Q: The target is a stage 0 sporulation protein A homolog from Bacillota, possibly a single domain of it: MRKILIADDEISLRFLISETLDDDDSEIYQAKDGQEALELVYEKKPDLLILDVMMPKLTGYEVIEKLGTDKGNMKIMLLTAKAQLSDREKAMESGADYFLTKPFSPMELLDKVDNIFQLHSKKEEEL

The starting design is a 63-residue minibinder: SSEYEEKSRRLAREGGPEAQLLYDAFLRFYDPRDPDAEAYIEMLARRMPKYAPLLEELRAAAQ

Co-folded model of the target and the binder:
């Protein structure tokens, strides 16, 4: 069972992402801001956090910073507004594992999420 | 066109909160020029058959 937390302050985008990723193998949680994202990470212990950068209360970067080592094996995908090299470097320095630029297609998101879980499974087999 | 836009607004208004969220999401994030746009609409229509008429009107309004 894939546990996915979606953190974004735009309710319609959260809804669209949730419906895109919803299937029998996934459990989807939603957070409306960075503070709720932190709370749900600790409560639900998701495998993947899809995290918007620009949110009220705590930005996506602030959420990652506050998690610190409590992130554990959870993967973090940041959603950012630009695909410039500096944005990718900032995301990687923040502790995020993956990066997806806006605008993105819902199918692009789905493919990237599927690849993240395939890579995790493949890595475990090589041990 | 205004015909498709008016119909999609009415279907969203009459369909309740989820229909309105779907309508709002498509207005803001759906790109009909995405080569995967039709596959995405078909996937959503299969998962949410209740909203298939709204999804079709939204696709038509975007063109």
């Amino acid at each position: 069972m894939r546990k996915i937390l979606i953190a974004d302050d735009e309710i319609s985008l959260r809804f669209l992402i949730s419906e895109t990723l919803d299937d029998d193998d996934s459990e989807i949680y939603q957070a409306k801001d960075g503070q709720e994202a932190l709370e749900l990470v600790y409560e639900k212990k998701p495998d993947l956090l899809i995290l918007d950068v620009m949110m009220p209360k705590l930005t996506g970067y602030e959420v990652i910073e506050k998690l610190g080592t409590d992130k554990g094996n959870m993967k973090i995908m940041l959603l950012t507004a630009k695909a410039q090299l500096s944005d990718r470097e900032k995301a990687m320095e923040s502790g995020a594992d993956y990066f997806l630029t806006k605008p993105f297609s819902p199918m692009e998101l789905l493919d990237k999420v599927d690849n993240i879980f395939q890579l995790h499974s493949k890595k475990e087999e090589e041990l | 066109s205004s015909e498709y836009e008016e119909k999609s607004r009415r279907l969203a208004r009459e369909g309740g909160p989820e229909a309105q969220l779907l309508y709002d999401a498509f207005l803001r994030f759906y790109d009909p020029r995405d080569p995967d746009a039709e596959a995405y609409i078909e996937m959503l229509a299969r998962r949410m058959p209740k909203y298939a008429p709204l999804l079709e009107e939204l696709r038509a309004a975007a063109q």

Where do they meet?

A: The target offers a hydrophobic patch of Ile11, Leu13, Phe15, Leu16, Pro106 and Met107, with polar Glu10, Ser12, Glu19, Thr20, Asp22 and Ser105 around it. The binder covers it mainly with helices 2 and 3 and the loop between them. All structures here are models, and every binding outcome is a prediction drawn from them. Each variant is built on and compared with the incumbent, the best design so far. Substitutions always refer to the binder.

Q: What happens with Ala39Arg/Arg47Lys, both in helix 3?

A: The pair is predicted to be advantageous and becomes the incumbent. Arg39 reaches the target's Met107, which alanine does not. Lys47 keeps arginine's hydrogen bonds to the target backbone at Glu19 and Asp22 but drops the one at Thr20. Either substitution could account for the gain.

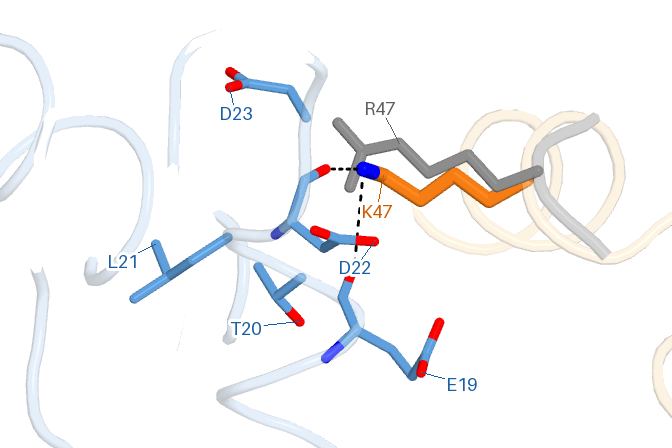
Arg47Lys beside target Glu19, Thr20 and Asp22, with the old side chain gray, the new one orange and target residues blue. Only one of the repeated predictions is pictured each time, with dashes for its possible hydrogen bonds; some don't hold up in repeat predictions, and the text doesn't count them.

Q: How about Glu18Trp/Asp34Pro/Tyr40Leu, in helix 2, the loop and helix 3?

A: This is predicted to be severely damaging, and the binder can no longer be placed reliably. In the incumbent, Glu18 rests against target Phe15, Asp34 hydrogen-bonds to target Ser105, and Tyr40 touches target Leu16, Thr20, Pro106 and Met107 while hydrogen-bonding to Thr20. With all three changed, none can be singled out.

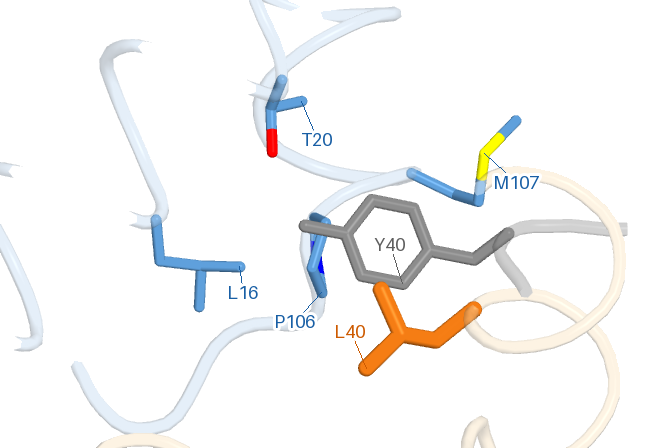
Tyr40Leu with target Leu16, Thr20, Pro106 and Met107.

Q: And Tyr40Lys alone?

A: It too is predicted to be severely damaging, with no trustworthy docked arrangement. Tyrosine offers a broad ring to the target's hydrophobic side chains and a hydroxyl to its Thr20. A flexible, charged lysine probably cannot do both jobs.

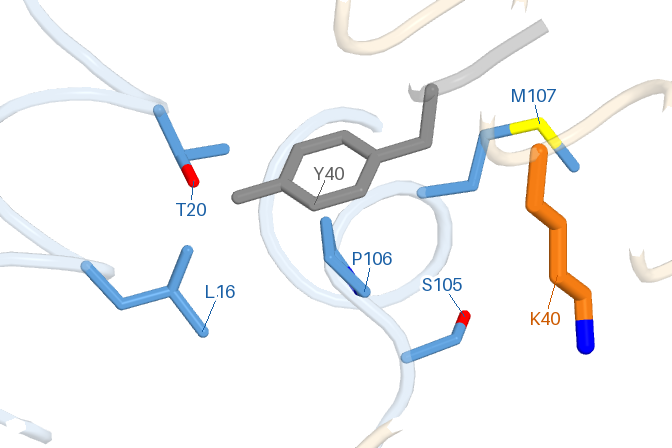
Tyr40Lys with target Leu16, Thr20, Pro106 and Met107.

Q: What does Phe29Ile/Asp34Asn do, in helix 2 and the following loop?

A: The predicted effect is damaging, so the incumbent stays. Phe29 lies against target Glu10 and Leu13, whereas isoleucine keeps Leu13 and trades Glu10 for Leu16 and Pro106. Asn34 only grazes target Ser105, to which aspartate hydrogen-bonds. Losing the ring or the charged acceptor could outweigh the new contacts.

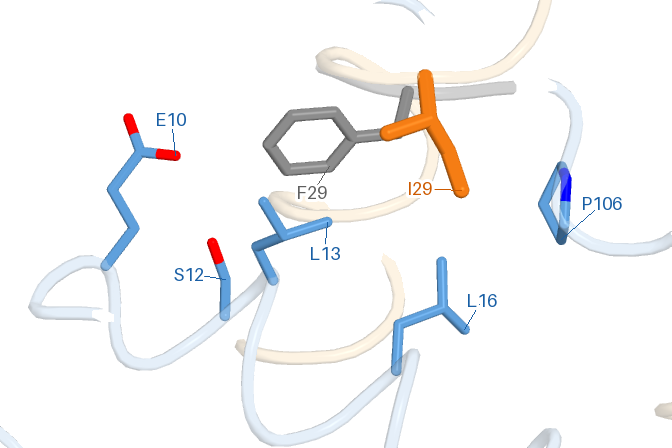
Phe29Ile with target Glu10, Leu13, Leu16 and Pro106.

Q: What about Ala25Val/Arg39Lys, in helices 2 and 3?

A: Together they are predicted to be highly damaging. Val25 meets the same target residues as alanine, Ser12 and Leu16, while Lys39 loses target Met107. The binder's Met48 gains a contact with target Phe15. Branched valine may crowd a tight spot, but its effect cannot be separated from the loss of arginine.

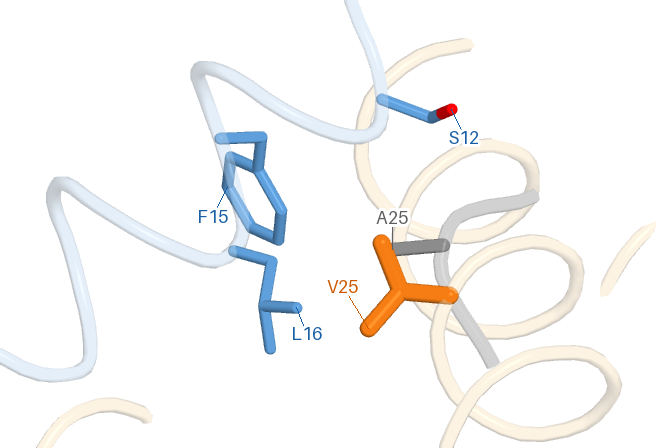
Ala25Val with target Ser12, Phe15 and Leu16.

Q: How does Glu18Gln/Tyr40Arg/Lys47Arg fare?

A: The prediction is severely damaging, and the complex is too uncertain to read contacts from. Glutamine would remove the like-charge pairing of binder Glu18 with target Glu19, but no benefit shows. Replacing Tyr40 is the likeliest cause, given the result with lysine there, though this variant does not isolate it.

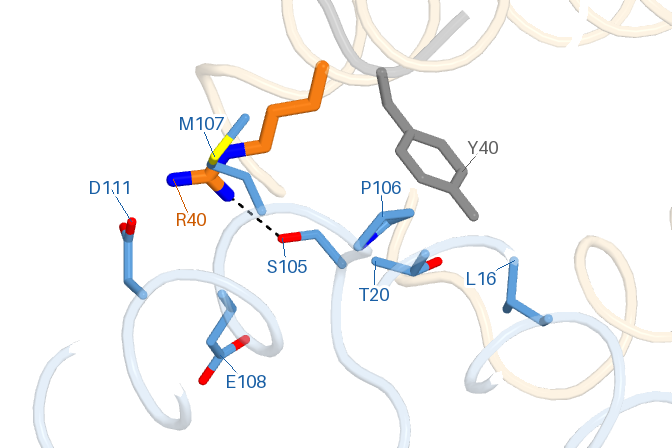
Tyr40Arg with target Leu16, Thr20, Pro106 and Met107.

Q: And Glu38Asp/Leu44Met/Ala60Lys, in helices 3 and 4?

A: This set is predicted to be advantageous and is carried forward. Flexible Met44 settles against target Glu19, which leucine only brushes. Positions 38 and 60 make no lasting target contact before or after. Elsewhere, binder Asp24 gains a hydrogen bond to target Ser12, and binder Phe29 a backbone hydrogen bond with target Phe104. The interface may seat better overall, but the credit belongs to the set.

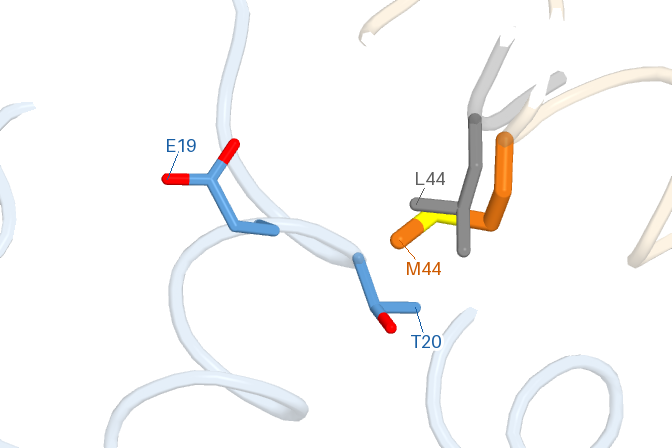
Leu44Met with target Glu19 and Thr20.

Q: What comes of Ile41Phe, in helix 3?

A: It is predicted to be advantageous and joins the incumbent. Neither side chain makes a stable contact with the target, so contacts do not explain the gain. The ring might improve the binder's own packing.

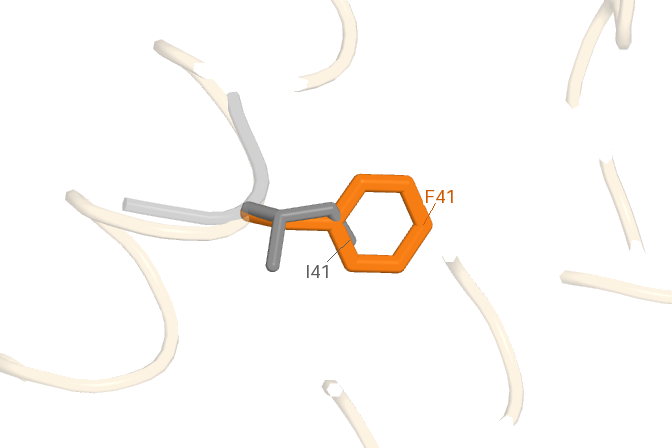
Ile41Phe, with no target residue near enough to be drawn.

Q: How about Ala25Gly/Asp36Gly, in helix 2 and the loop?

A: The pair is predicted to be tolerated, with no real change, and is not adopted. Gly25 nearly loses touch with target Ser12 and Leu16, as does Gly36 with target Met107. The side chains they replace therefore seem to contribute little.

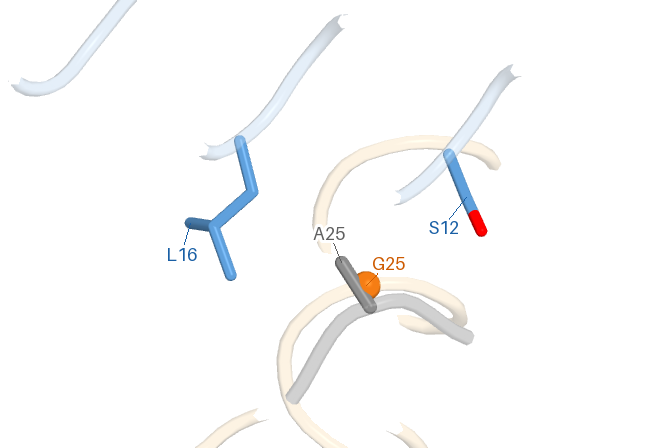
Ala25Gly with target Ser12 and Leu16.

Q: What does Lys47Asn do?

A: On its own it is predicted to be damaging. Lysine hydrogen-bonds to the target backbone at Glu19 and Asp22, while asparagine holds no lasting contact. It is probably too short, and it lacks the positive charge that suits backbone carbonyls in an acidic neighborhood.

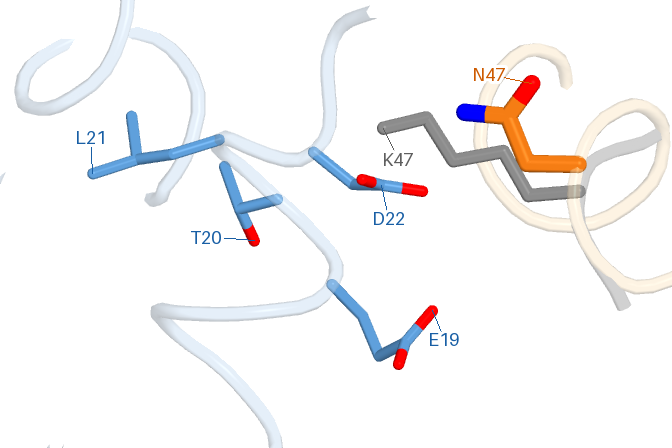
Lys47Asn with target Glu19, Thr20 and Asp22.

Q: And Arg28Glu/Met44Tyr, in helices 2 and 3?

A: These are predicted to be strongly damaging. Arg28 forms a salt bridge with target Glu10, and glutamate puts a like charge there instead. Tyr44 leaves target Glu19 for Leu16, Thr20 and Pro106, hydrogen-bonding to Thr20, so it may compete with the binder's Tyr40. Binder Asp24 also loses target Ser12, and binder Phe29 loses target Glu10. Repulsion and crowding could both contribute.

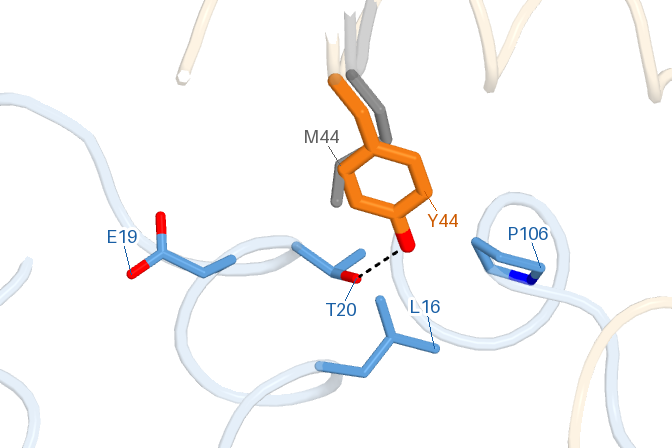
Met44Tyr with target Leu16, Glu19, Thr20 and Pro106.

Q: What about Leu21Ile, in helix 2?

A: The swap is predicted to be tolerated, and the incumbent stands. Both isomers contact target Ile11, Ser12 and Phe15, suggesting that similar hydrophobic bulk suffices. Nearby shifts bring no net gain: binder Phe29 and Arg39 pick up target Ser12 and Met107, respectively, while binder Ala25 loses target Leu16.

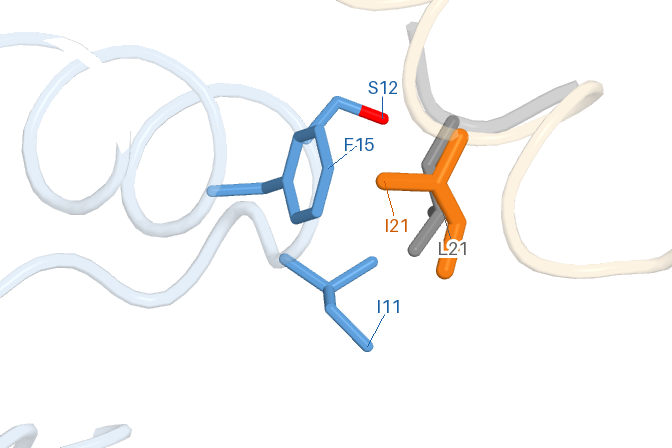
Leu21Ile with target Ile11, Ser12 and Phe15.

Q: How does Glu18Asp fare?

A: Predicted binding hardly moves, so it is tolerated but not kept. The shorter acid still lies against target Phe15, and the exact length of this side chain appears unimportant.

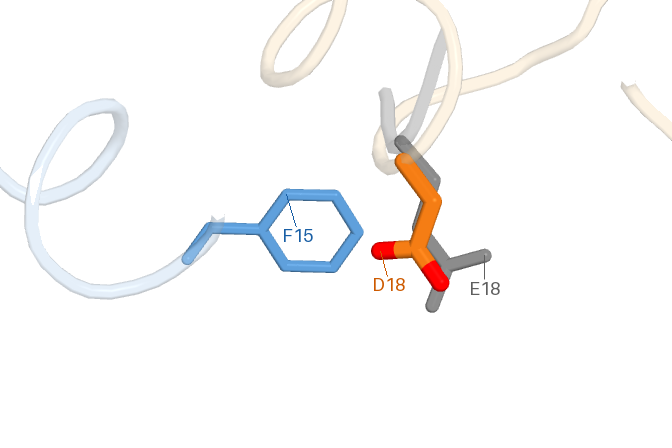
Glu18Asp with target Phe15.

Q: What happens with Leu21Thr/Lys47Ile?

A: The combination is predicted to be very damaging. Smaller, more polar Thr21 keeps target Ser12 and Phe15 but loses Ile11. Ile47 has no side-chain donor for the target backbone and only skims Glu19. The second loss echoes Lys47Asn, and thinner hydrophobic cover at position 21 may add to it.

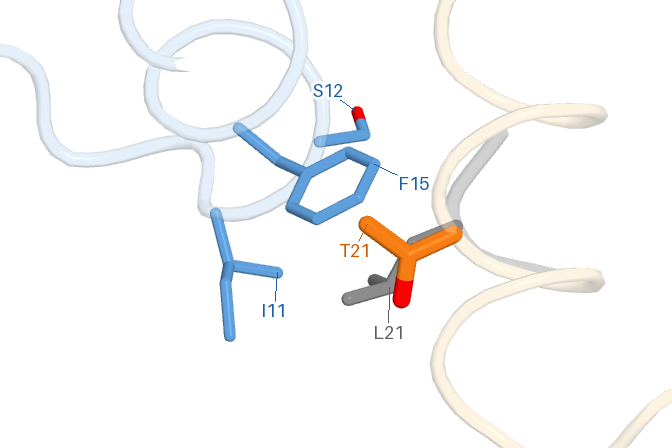
Leu21Thr with target Ile11, Ser12 and Phe15.

Q: And Tyr30Phe/Lys47Arg, in the loop and helix 3?

A: This pair is predicted to be damaging. Phe30 touches target Pro106 just as tyrosine does. Arg47 bonds to the target backbone at Thr20 as well as Glu19 and Asp22, and binder Tyr40 picks up target Leu16. These added contacts do not explain the decline, which could stem from either substitution.

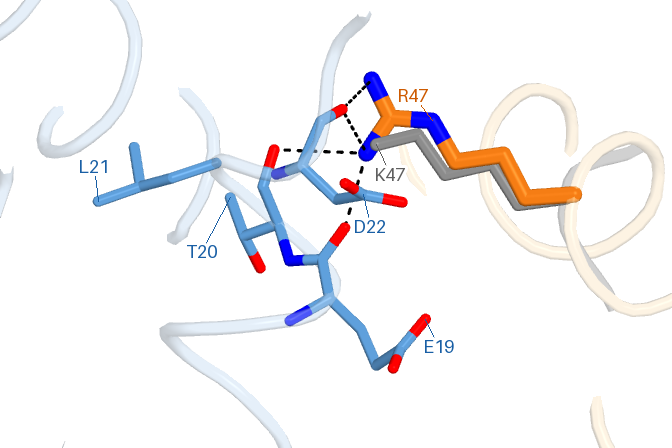
Lys47Arg with target Glu19, Thr20 and Asp22.

Q: What does Met44Phe do alone?

A: It is predicted to be severely damaging. The ring keeps target Glu19 and adds Thr20, so lost contact is not the explanation. Taken with the Tyr44 variant, this suggests that a rigid aromatic fits poorly where methionine can adapt.

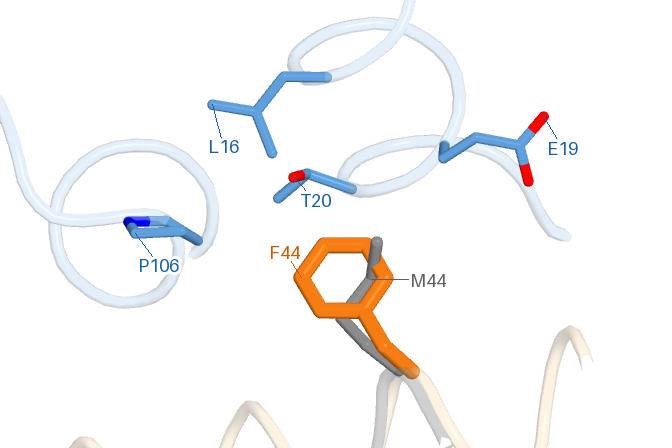
Met44Phe with target Glu19 and Thr20.

Q: How about Glu18Asp/Phe29Ala?

A: The prediction is strongly damaging. Asp18 still meets target Phe15 and is tolerated alone, which points to Phe29Ala. Alanine keeps the backbone hydrogen bond with target Phe104 but gives up the ring's contacts with Glu10 and Leu13, and binder Asp24 loses target Ser12. The ring probably helps seat this stretch of helix 2.

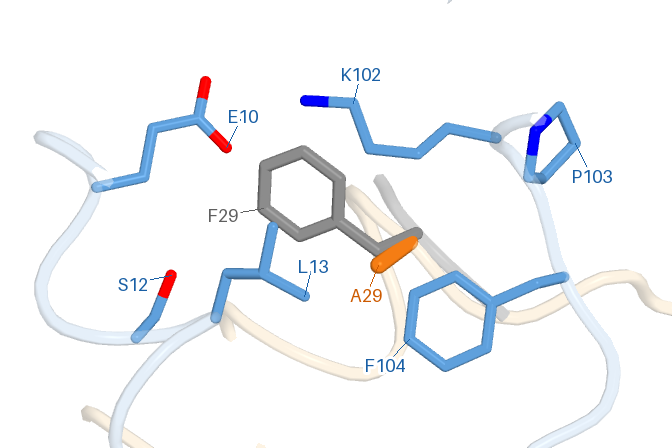
Phe29Ala with target Glu10, Leu13 and Phe104.

Q: What comes of Tyr40Glu?

A: It is predicted to be highly damaging. Glutamate abandons target Thr20, stays against Pro106 and Met107, and hydrogen-bonds to Ser105 and the Met107 backbone. Binder Phe26 and Met43 gain contacts with target Pro106, Met43 also with Met107, but binder Asp31 loses target Phe104 and binder Asp34 loses its bond to Ser105. The new bonds apparently cannot make up for the missing ring and the disturbed loop.

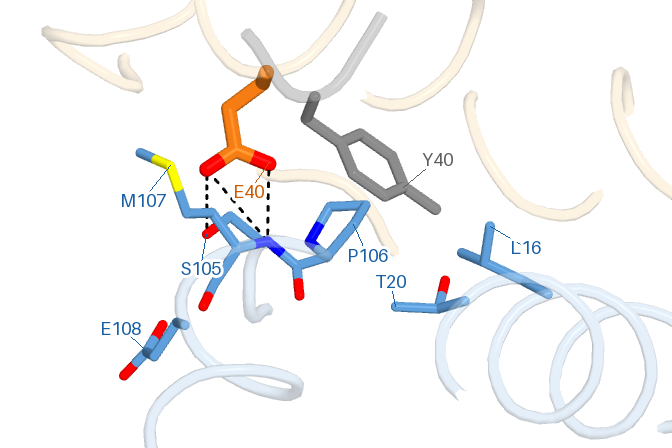
Tyr40Glu with target Thr20, Ser105, Pro106 and Met107.

Q: And Phe26Ile/Ala37Lys, in helices 2 and 3?

A: The two are predicted to be advantageous and are carried forward. Ile26 touches target Leu16 as phenylalanine does, and position 37 has no lasting target contact either way. Binder Glu18 now sits near the like-charged target Glu19. The contacts leave the gain unexplained.

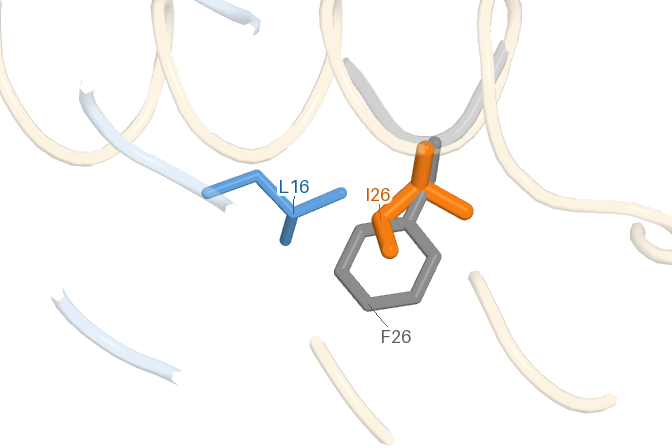
Phe26Ile with target Leu16.

Q: Which design is best overall?

A: The one carrying Phe26Ile/Ala37Lys/Glu38Asp/Ala39Arg/Ile41Phe/Leu44Met/Arg47Lys/Ala60Lys. It is predicted to bind far better than the start, with a confidently modeled interface. Its sequence is: SSEYEEKSRRLAREGGPEAQLLYDAILRFYDPRDPDKDRYFEMMARKMPKYAPLLEELRKAAQ

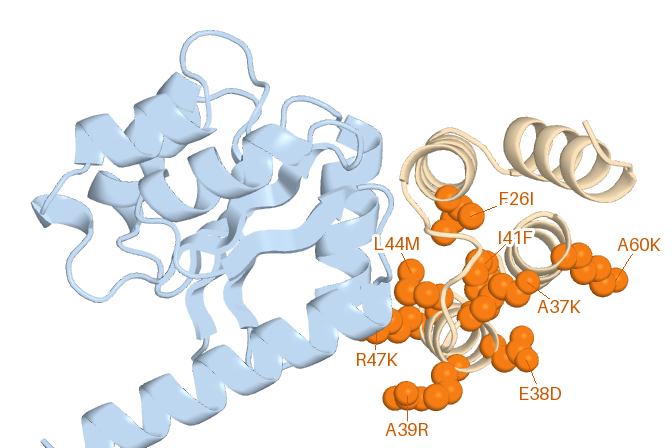
The final complex, with the target pale blue, the binder pale orange and side chains that differ from the start as orange spheres.

Q: What does this target want from a binder?

A: The predictions favor two aromatic anchors on the binder. Tyr40 covers target Pro106 and Met107 and hydrogen-bonds to Thr20, while Phe29 lies against target Glu10 and Leu13. They also favor leucine or isoleucine at binder position 21, facing target Ile11 and Phe15, and flexible methionine at 44, beside target Glu19.

Around these, the predictions favor a long, positive side chain at binder position 47, lysine in the best design, to reach the target backbone at Glu19 and Asp22. The best design also pairs binder Arg28 with target Glu10, Asp24 with target Ser12, Asp34 with target Ser105 and the loop backbone with target Phe104, though none of these is tested alone. Position 18 accepts either acid, and 25 and 36 accept glycine. Positions away from the target can matter too, as Phe41 shows.

The predictions argue against replacing Tyr40, shrinking Phe29, an aromatic at 44, or a short or nonpolar residue at 47. From combined substitutions only, they also caution against an acid at 28, valine at 25 and threonine at 21. Throughout, they favor side chains that fit their surroundings over ones that simply add contacts.